Biochemist: The target is an HNH nuclease domain-containing protein from Actinomycetota, and the site is awkward. A helix offers greasy leucine and phenylalanine side chains, but arginines sit among them, and nearby loops add tyrosine, tryptophan and more positive charge. A binder has to bury the oily part without stranding the charges. The binder is a nanobody, numbered here straight along its chain rather than by an antibody scheme.

Target sequence: MFTKPLRELTLTEALTPTPGRLACLRPAALMGGQFLPGAIACRAAVGATITRIVHPGQAPPEPRYRPSKKLADFVRCRDMTCRFPGCKVPATNCDVDHTIPWPYGPTAASNLKCLCRRHHLLKTFWGGESGWRERQLDDGTIVWTAPDGRTHATTPGSRLLFPELSEPTAKVVTAETPVSHTAGLTVPRRKRTRAEDRARRIQSERESNDPWN

Starting nanobody: QVQLQESGGGLVQAGGSLRLSCAASGGTFRLLIMGWFRQAPGKEREFVAASFKDGDSTYYADSVRGRFTISRDNAKNTVYLEMNSLKPEDTAVYYCAALRDRGYTPKGEDYELFWGQGTQVTVSS

Predicted structure:
């Protein structure tokens, strides 16, 4: 199965110098989930940068906290918007968030989603058993549990026009299942060695003095 | 290095009102996400209210919505919790919290969390 490039993305596809490429056969999708007719997308794409998006398939987890550009671009194109229920912030304006926190949760497509800065901070601040919680499926479905216990499932924004981007990715493998997977401001459980905690504290202090923080 | 100091706790009768204050120092207050948490005896700490740095985005736990109001005064580096129509179930130690957004970092701690020492609120029947 071949996945086509989807970054601004159907605009980008319309301009891809692929042999036998037929202009404007498919609608374009904007980051934000809106659609453009293929002819309009072709005109708007003049002078655009073209990036190919590759579905990761069963690729193993990446060894770092930060996803590679390739993986981050896939996640953004799959999601198209912030994955918080009802949010339409374009994925280009989102963080790529670990559903199961690093390092317990891997840097892999089945554990990465787009959240805008506001909803990323909200989940962090108002998380845990009394807050917002989420669970991610291998097809990019996110099941949210609100503080009142109600659930909200969201699907990837790309599913309608580009269902190939929602084809399952590798299953998440963790070192252990968290006893209480509290992502918010509940009392932290020790998830790292003391050396790792000390290193993060030192880095946090240095970055707090950075004028961009 | 952000330091938080709560005040305004005490004993109040059911149906009464109380205003908590939290003074922040050691950081740029208007860039902090400020919130209140509470912990009743034998229970885990729970979210009460939050005010995001934009000033206009506020969030409340369902148990307090309509009765409690969070507000902030950036000139005084202070966040407030106005508690009205208090119930015995609101009896807890109330903690001020601040979340500093550090941006996307190479090592994964994108946020820094700070806690106050807590103030007791007791609502009698």
């Amino acid at each position: 199965m071949f996945t086509k490039p989807l970054r601004e993305l159907t605009l980008t596809e319309a301009l891809t110098p692929t042999p036998g490429r037929l202009a404007c056969l498919r609608p374009a999708a904007l980051m934000g989930g809106q659609f453009l007719p293929g002819a309009i997308a072709c005109r708007a794409a003049v002078g655009a940068t073209i990036t190919r998006i590759v579905h990761p398939g069963q690729a193993p987890p990446e060894p770092r906290y930060r996803p590679s550009k390739k993986l981050a671009d896939f996640v953004r194109c799959r999601d198209m918007t912030c994955r918080f229920p009802g949010c339409k912030v374009p994925a280009t304006n989102c963080d790529v968030d670990h559903t199961i926190p690093w390092p317990y949760g891997p840097t892999a497509a089945s554990n990465l989603k787009c959240l805008c800065r506001r909803h990323h901070l909200l989940k962090t601040f108002w998380g845990g058993e009394s807050g917002w919680r989420e669970r991610q499926l291998d097809d990019g479905t996110i099941v949210w549990t609100a503080p009142d216990g109600r659930t909200h499932a969201t699907t990837p924004g790309s599913r309608l026009l580009f269902p190939e981007l929602s084809e399952p990715t590798a299953k998440v493998v963790t070192a252990e299942t968290p006893v209480s997977h509290t992502a918010g401001l509940t009392v932290p459980r020790r998830k790292r060695t003391r050396a790792e905690d000390r290193a993060r504290r030192i880095q946090s202090e240095r970055e707090s003095n950075d004028p961009w923080n | 290095q952000v330091q938080l100091q709560e005040s305004g706790g005490g004993l109040v009768q059911a149906g009464g009102s109380l205003r908590l204050s939290c003074a922040a120092s050691g950081g740029t207050f208007r860039l902090l996400i400020m919130g209140w948490f509470r912990q009743a005896p034998g229970k885990e700490r729970e979210f009460v209210a939050a005010s995001f740095k934009d000033g206009d985005s506020t969030y409340y736990a369902d148990s307090v919505r309509g009765r409690f109001t969070i507000s902030r005064d950036n000139a005084k580096n202070t966040v407030y919790l106005e508690m009205n129509s208090l119930k015995p179930e609101d009896t807890a130690v109330y903690y001020c919290a601040a979340l500093r957004d550090r941006g996307y970092t190479p090592k994964g701690e994108d946020y820094e969390l700070f806690w106050g020492q807590g103030t007791q609120v007791t609502v009698s029947s």

Structural biologist: Everything we discuss, structures and outcomes alike, is computed; nothing has been measured. At the start, Phe37, Ala50, Ile33 and Leu99 of the binder pack on the target's Phe125, while Asp54 forms a salt bridge with the target's Arg118. That design is the first parent.

Biochemist: Begin in CDR3. What happens to predicted affinity when aspartate 101 to serine, arginine 102 to proline and glutamate 109 to aspartate go in together?

Structural biologist: It is predicted to fall sharply, so the parent stays. There, Asp101 forms a salt bridge with the target's Arg117 and packs on Leu121; Arg102 and Glu109 hold no steady contact. The variant has no reliable modelled pose. Proline may stiffen the loop unfavorably, but the three substitutions can't be separated.

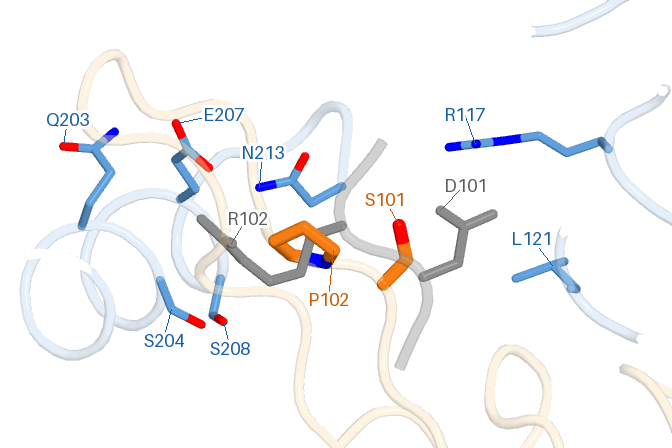
Aspartate 101 to serine and arginine 102 to proline, old side chains gray, new ones orange, and target residues Arg117, Leu121 and Glu207 among those in blue. Dashes in these pictures mark polar contacts in a single prediction; the text follows the consensus of the predictions, so the two can differ.

Biochemist: Does pairing glycine 103 to serine with aspartate 110 to glutamate, also in CDR3, make the binder less effective in the model?

Structural biologist: Yes, far less effective by prediction, and the parent is kept. Its Gly103 only grazes the target's Arg117, whereas Asp110 hydrogen-bonds to Tyr65. Glutamate keeps the charge but is longer, which may not suit that spot. With no dependable pose for the variant, that remains a guess.

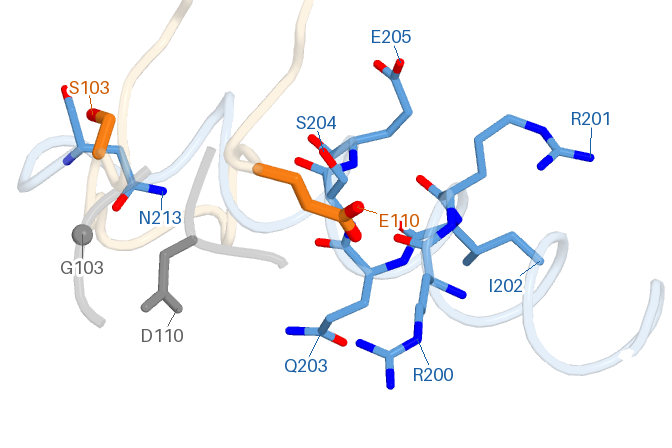
Aspartate 110 to glutamate and glycine 103 to serine, laid onto the parent's pose, with target residues Arg200, Arg201 and Glu205 among those drawn.

Biochemist: Now leucine 31 to glutamine in CDR1, with lysine 107 to arginine in CDR3. Does the modelled complex tighten or loosen?

Structural biologist: It tightens, and both substitutions carry forward. Residue 31 has no steady target contact before or after. Lys107 lightly touches the target's Tyr65; Arg107 instead brushes Glu205, Arg206, Pro211 and Trp212. The pose shifts, and Asp110 trades its hydrogen bond to Tyr65 for one from its backbone to Arg117. These contacts don't clearly explain the gain.

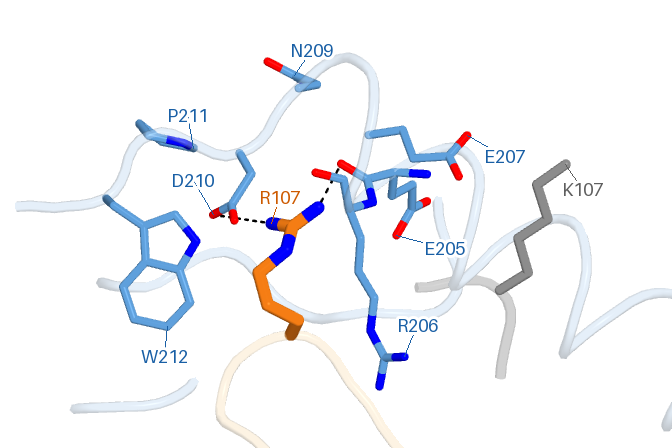
Lysine 107 to arginine, the old binder laid onto the new pose, with target residues Glu205, Arg206, Pro211 and Trp212 among those drawn.

Biochemist: Next, leucine 32 to proline in CDR1. Is it correct that this design outperforms the parent in predicted binding?

Structural biologist: Correct; it is predicted to bind better and becomes the parent. Leu32 has no steady contact, while Pro32 packs on the target's Leu121, plausibly because its compact, nonpolar ring suits that oily surface. As the pose shifts, Phe47 gains packing on Phe125 and Tyr104 on Tyr65, while Ile33 and Asp101 lose theirs on Leu121.

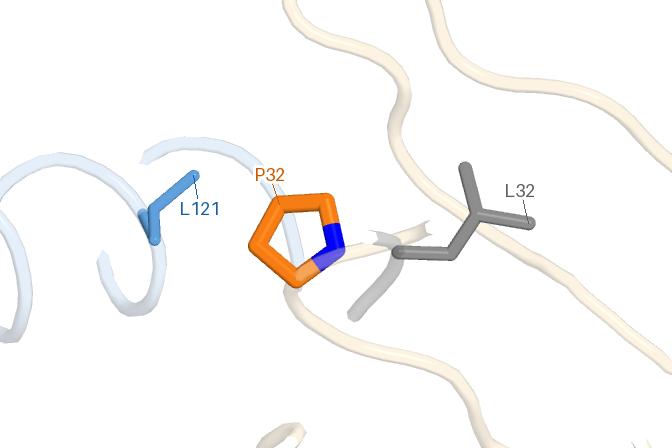
Leucine 32 to proline, the old binder laid onto the new pose, with target residue Leu121.

Biochemist: In CDR2, what happens to predicted affinity with phenylalanine 52 to leucine alone?

Structural biologist: It holds about steady, so Phe52 stays. Phenylalanine packs on the target's Arg118, Leu121 and Leu122; leucine keeps the first two. Ile33 gains packing on Leu121, but Asp110 and the Gly108 backbone lose hydrogen bonds to Tyr65. Leucine is still nonpolar, which may be enough here.

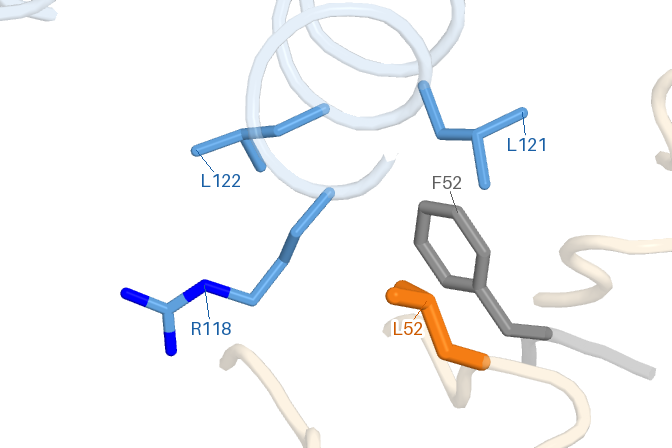
Phenylalanine 52 to leucine, with target residues Arg118, Leu121 and Leu122.

Biochemist: Does arginine 30 to leucine in CDR1, together with leucine 113 to valine in CDR3, render the binder less effective?

Structural biologist: No; the prediction is about equal, and neither is adopted. Residue 30 lacks steady contact either way. Leu113 packs on the target's Phe125, but the shorter Val113 does not. Tyr104 also loses its packing on Tyr65, while Asp62 moves away from the like-charged Asp148. That relief may offset some of the loss.

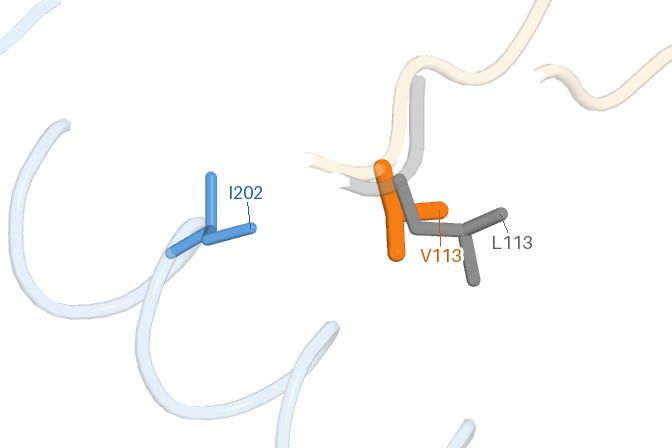
Leucine 113 to valine, the old binder laid onto the new pose, with target residue Ile202.

Biochemist: Back to CDR3, with aspartate 101 to serine and arginine 107 to lysine. Does this tighten or loosen the modelled complex?

Structural biologist: Neither, to any clear degree; the parent stays. Asp101 gives up its salt bridge with the target's Arg117, since serine has no charge to offer. Arg107 loses only light touches on Trp102 and Pro103. Tyr111 also lets go of Arg117 and His120. Perhaps the salt bridge adds little overall, because its charges must shed water to pair.

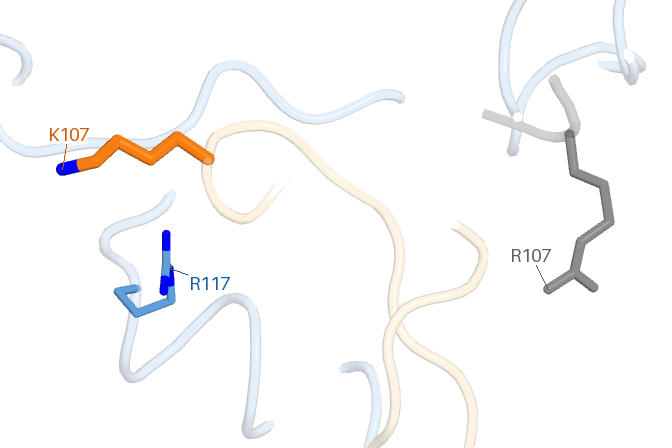
Arginine 107 to lysine, the old binder laid onto the new pose, with target residue Arg117.

Biochemist: Take two asparagines in CDR3, leucine 99 to asparagine and tyrosine 104 to asparagine. Is it correct that this variant outperforms the parent?

Structural biologist: Incorrect; it is predicted to be plainly weaker and is dropped. Leu99 packs on the target's Leu121, Thr124 and Phe125, but Asn99 only grazes Leu121. Tyr104 packs on Tyr65 and Arg66, and Asn104 holds nothing steadily. A polar side chain is probably a poor replacement for leucine on that greasy patch, though the pair can't be split.

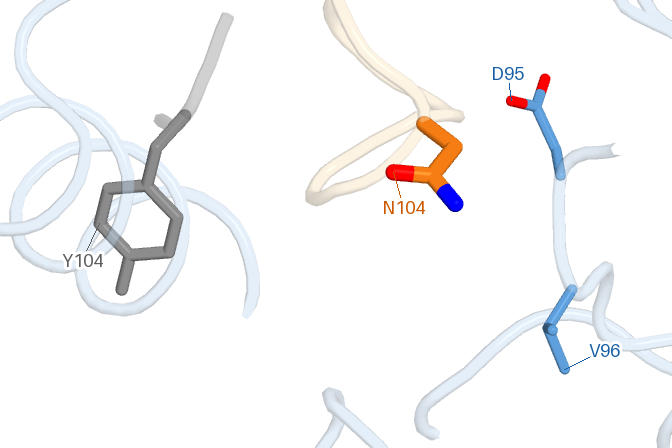
Tyrosine 104 to asparagine, the old binder laid onto the new pose, with target residues Asp95 and Val96.

Biochemist: What does glycine 35 to phenylalanine, at the end of CDR1, do to predicted affinity?

Structural biologist: Affinity is predicted to fall steeply, so glycine remains. Gly35 makes only slight contact with the target's Phe125. The variant yields no trustworthy pose, so its new contacts can't be read. The likely problem is size: a large aromatic ring now needs room where there was no side chain at all.

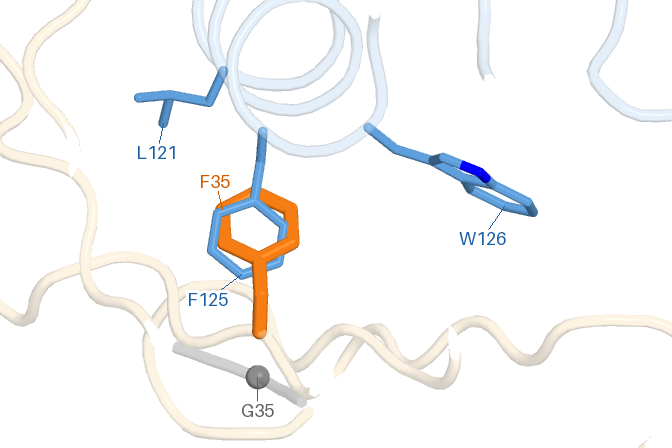
Glycine 35 to phenylalanine, laid onto the parent's pose, with target residues Leu121, Phe125 and Trp126.

Biochemist: And leucine 99 to phenylalanine, a nonpolar replacement in CDR3: is the binder less effective?

Structural biologist: Yes, much less effective by prediction, and Leu99 stays. Phe99 still packs on the target's Leu121, Thr124 and Phe125, just as leucine does. The losses lie elsewhere: Tyr104 leaves Arg66, and Asp110 and the Gly108 backbone lose their hydrogen bonds to Tyr65. The added bulk may push the binder out of its better placement.

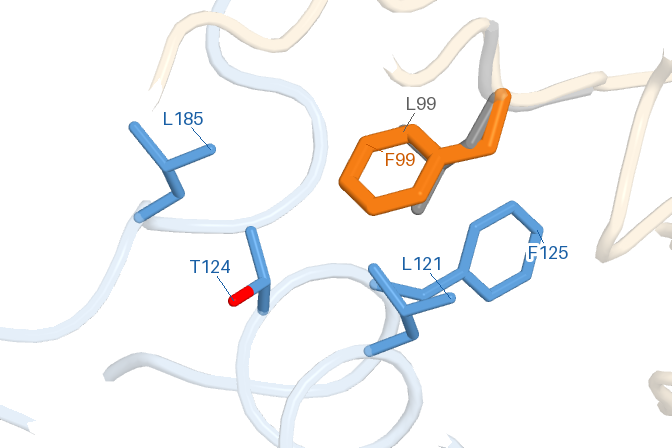
Leucine 99 to phenylalanine, the old binder laid onto the new pose, with target residues Leu121, Thr124, Phe125 and Leu185.

Biochemist: Combine proline 32 to phenylalanine in CDR1 with aspartate 101 to arginine and glutamate 112 to leucine in CDR3. Tighter or looser?

Structural biologist: Far looser in the model, so none is kept. The parent's Pro32 packs on the target's Leu121, Asp101 pairs with Arg117, and Glu112 has no steady contact. Arg101 would bring positive charge toward a positive residue, a plausible penalty. Without a reliable pose, though, blame can't be divided.

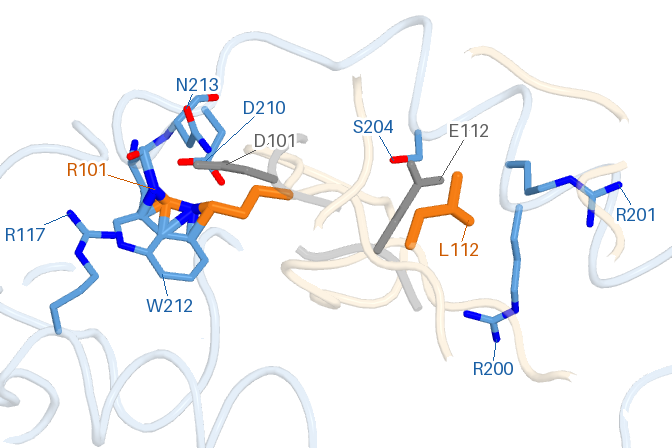
Aspartate 101 to arginine and glutamate 112 to leucine, with target residues Arg117, Arg200, Arg201 and Asp210 among those drawn.

Biochemist: Another trio: phenylalanine 52 to leucine and lysine 53 to glutamate in CDR2, plus aspartate 101 to glutamate in CDR3. Does it outperform the parent?

Structural biologist: Correct; predicted binding improves, and all three carry forward. Leu52 packs only on the target's Arg118, residue 53 has no steady contact either way, and Glu101 loses the salt bridge with Arg117. Meanwhile Ile33 packs on Leu121, Arg102's side chain hydrogen-bonds to the backbone of Trp102, and Thr105 packs on Tyr65. Tyr104 loses Tyr65 and Arg66. Replacing lysine with glutamate may suit an arginine-rich surface, but the gain belongs to the trio.

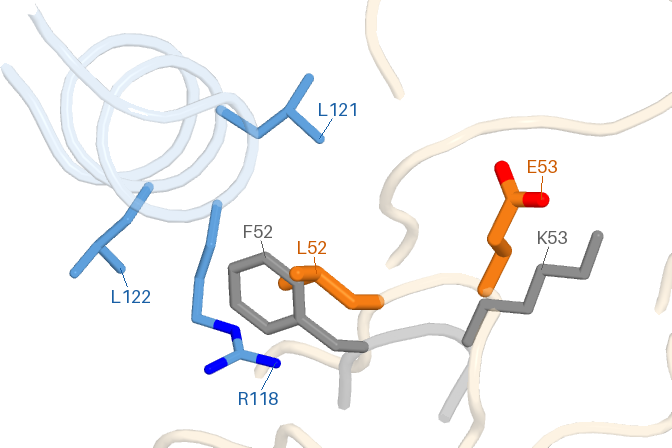
Phenylalanine 52 to leucine and lysine 53 to glutamate, with target residues Arg118, Leu121 and Leu122.

Biochemist: From this new parent, what happens to affinity with isoleucine 33 to leucine in CDR1, and arginine 102 to asparagine and tyrosine 104 to threonine in CDR3?

Structural biologist: It is predicted to hold about steady, and the parent stays. Leu33 keeps isoleucine's packing on the target's Leu121 and Phe125. Asn102 loses the hydrogen bond to Trp102's backbone, and Thr104 loses the packing on Pro103. In return, Glu101 pairs with Arg117, Leu99 packs on Leu121 and Tyr111 on His120. Those gains may balance the losses.

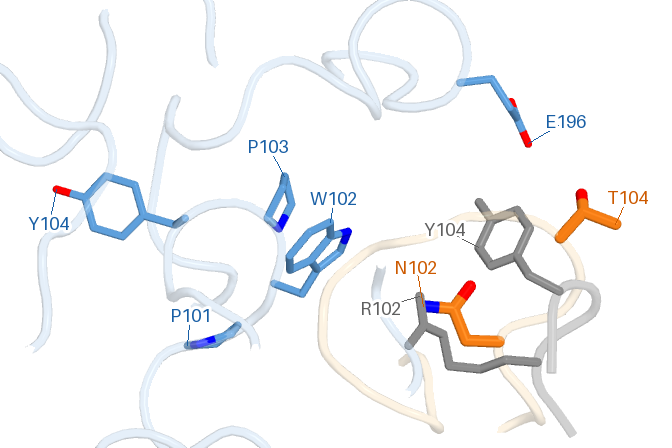
Tyrosine 104 to threonine and arginine 102 to asparagine, with target residues Pro101, Trp102, Pro103, Tyr104 and Glu196.

Biochemist: Does the set of proline 32 to valine, isoleucine 33 to tyrosine and serine 57 to tryptophan, across CDR1 and CDR2, make the binder less effective?

Structural biologist: Yes, far less effective by prediction, so the parent is unchanged. Val32 still packs on the target's Leu121, Tyr33 adds Leu122 to isoleucine's contacts, and Trp57 packs on Arg118 where Ser57 hydrogen-bonds. But Arg102 loses Trp102's backbone, and Thr105 and Asp110 lose Tyr65. The larger side chains may force that shift; which one matters is unresolved.

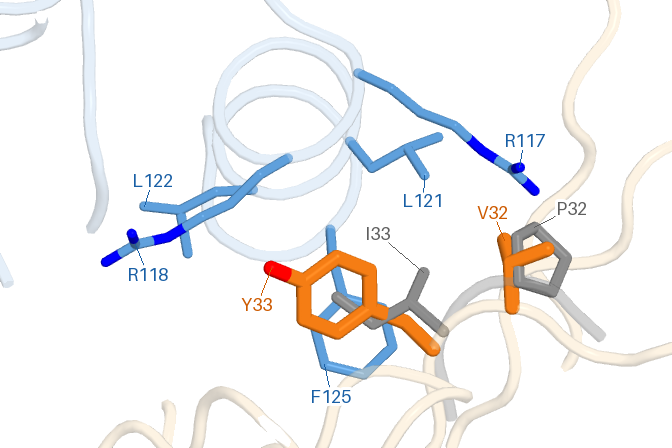
Isoleucine 33 to tyrosine and proline 32 to valine, with target residues Arg117, Arg118, Leu121, Leu122 and Phe125.

Biochemist: Glutamine 31 to leucine restores the starting residue in CDR1. Does it tighten or loosen the complex?

Structural biologist: Neither; the predicted strength is about the same, and Gln31 stays. Neither side chain holds a steady target contact. The shifted pose gives Glu101 a salt bridge with Arg117 but brings Arg30 near that same positive charge, and Arg102 and Thr105 lose their contacts. With residue 31 off the interface, its polarity may matter little.

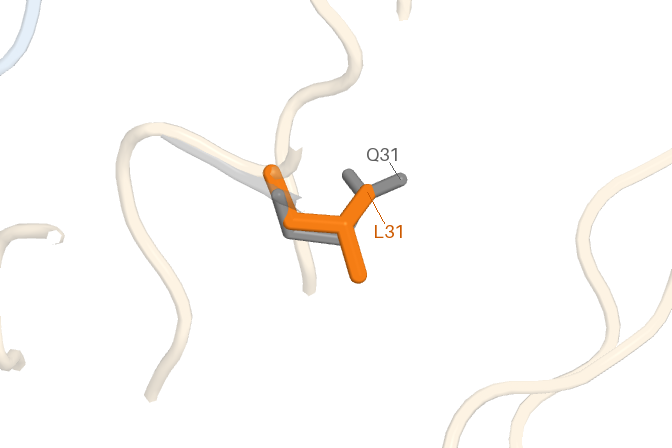
Glutamine 31 to leucine, the old binder laid onto the new pose, with no target residue close enough to be drawn.

Biochemist: Finally, proline 32 to leucine in CDR1, with proline 106 to glycine and glutamate 109 to leucine in CDR3. Does this variant outperform the parent?

Structural biologist: Incorrect; it is predicted to be far weaker, and the parent stands. Pro32 packs on the target's Leu121, and Pro106 just touches Arg66. Glu109 makes a salt bridge with Arg66 and a backbone hydrogen bond to Tyr65. Leucine cannot supply that charge, a likely cost, but there is no dependable pose and the three changes came together.

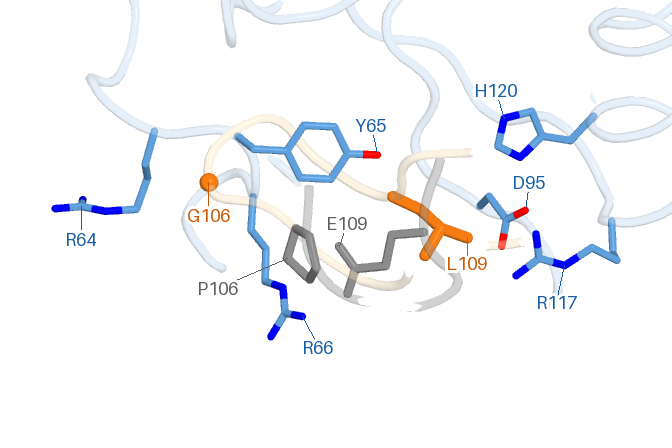
Glutamate 109 to leucine and proline 106 to glycine, laid onto the parent's pose, with target residues Tyr65, Arg66, Arg117 and His120 among those drawn.

Biochemist: Which design finishes on top?

Structural biologist: The one carrying glutamine 31, proline 32, leucine 52, glutamate 53, glutamate 101 and arginine 107. It is predicted to bind far better than the starting nanobody.

Final design: QVQLQESGGGLVQAGGSLRLSCAASGGTFRQPIMGWFRQAPGKEREFVAASLEDGDSTYYADSVRGRFTISRDNAKNTVYLEMNSLKPEDTAVYYCAALRERGYTPRGEDYELFWGQGTQVTVSS

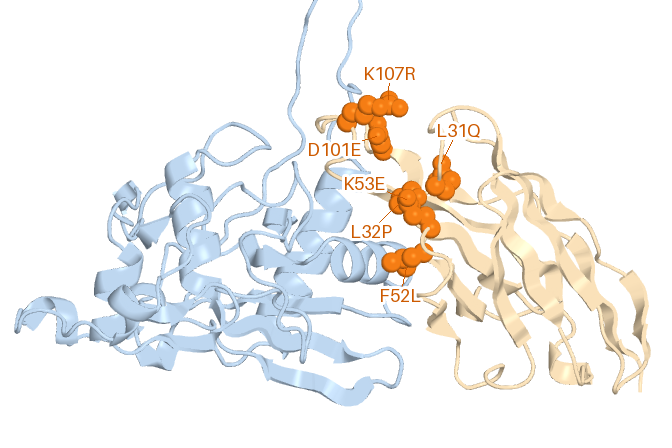
The whole final complex, target pale blue and binder pale orange, with the side chains that differ from the start as orange spheres.

Biochemist: So what does this target want from a binder?

Structural biologist: The predictions favor a compact, nonpolar center against the target's Leu121 and Phe125. Proline at 32 has the clearest support, having helped on its own. Leucine at 99 looks best: phenylalanine alone is much worse, and asparagine appears in a weaker pair. Position 33 seems to accept isoleucine or leucine, and 52 takes leucine or phenylalanine. Glycine at 35 should stay small. Phe37, Phe47 and Ala50 also pack on Phe125, but were never varied.

Around that center, polar groups should meet the arginines and loops. Asp54 pairs with Arg118, though it is untested; Ser57 hydrogen-bonds to the same residue, and its one replacement sits in a poor trio. Glu109 pairs with Arg66, and both sets that change it do badly. Asp110 lies against Tyr65, and lengthening it features in a losing pair.

Some contacts look negotiable. The salt bridge from position 101 to Arg117 can disappear without a predicted loss, although arginine there appears in a very poor set. Arg102's hydrogen bond and Tyr104's packing also vanish together at no clear cost when other contacts compensate. What to avoid is extra bulk in the tight center, polar side chains on its greasy patch, and judging a substitution by its own contacts while the rest of the interface slips.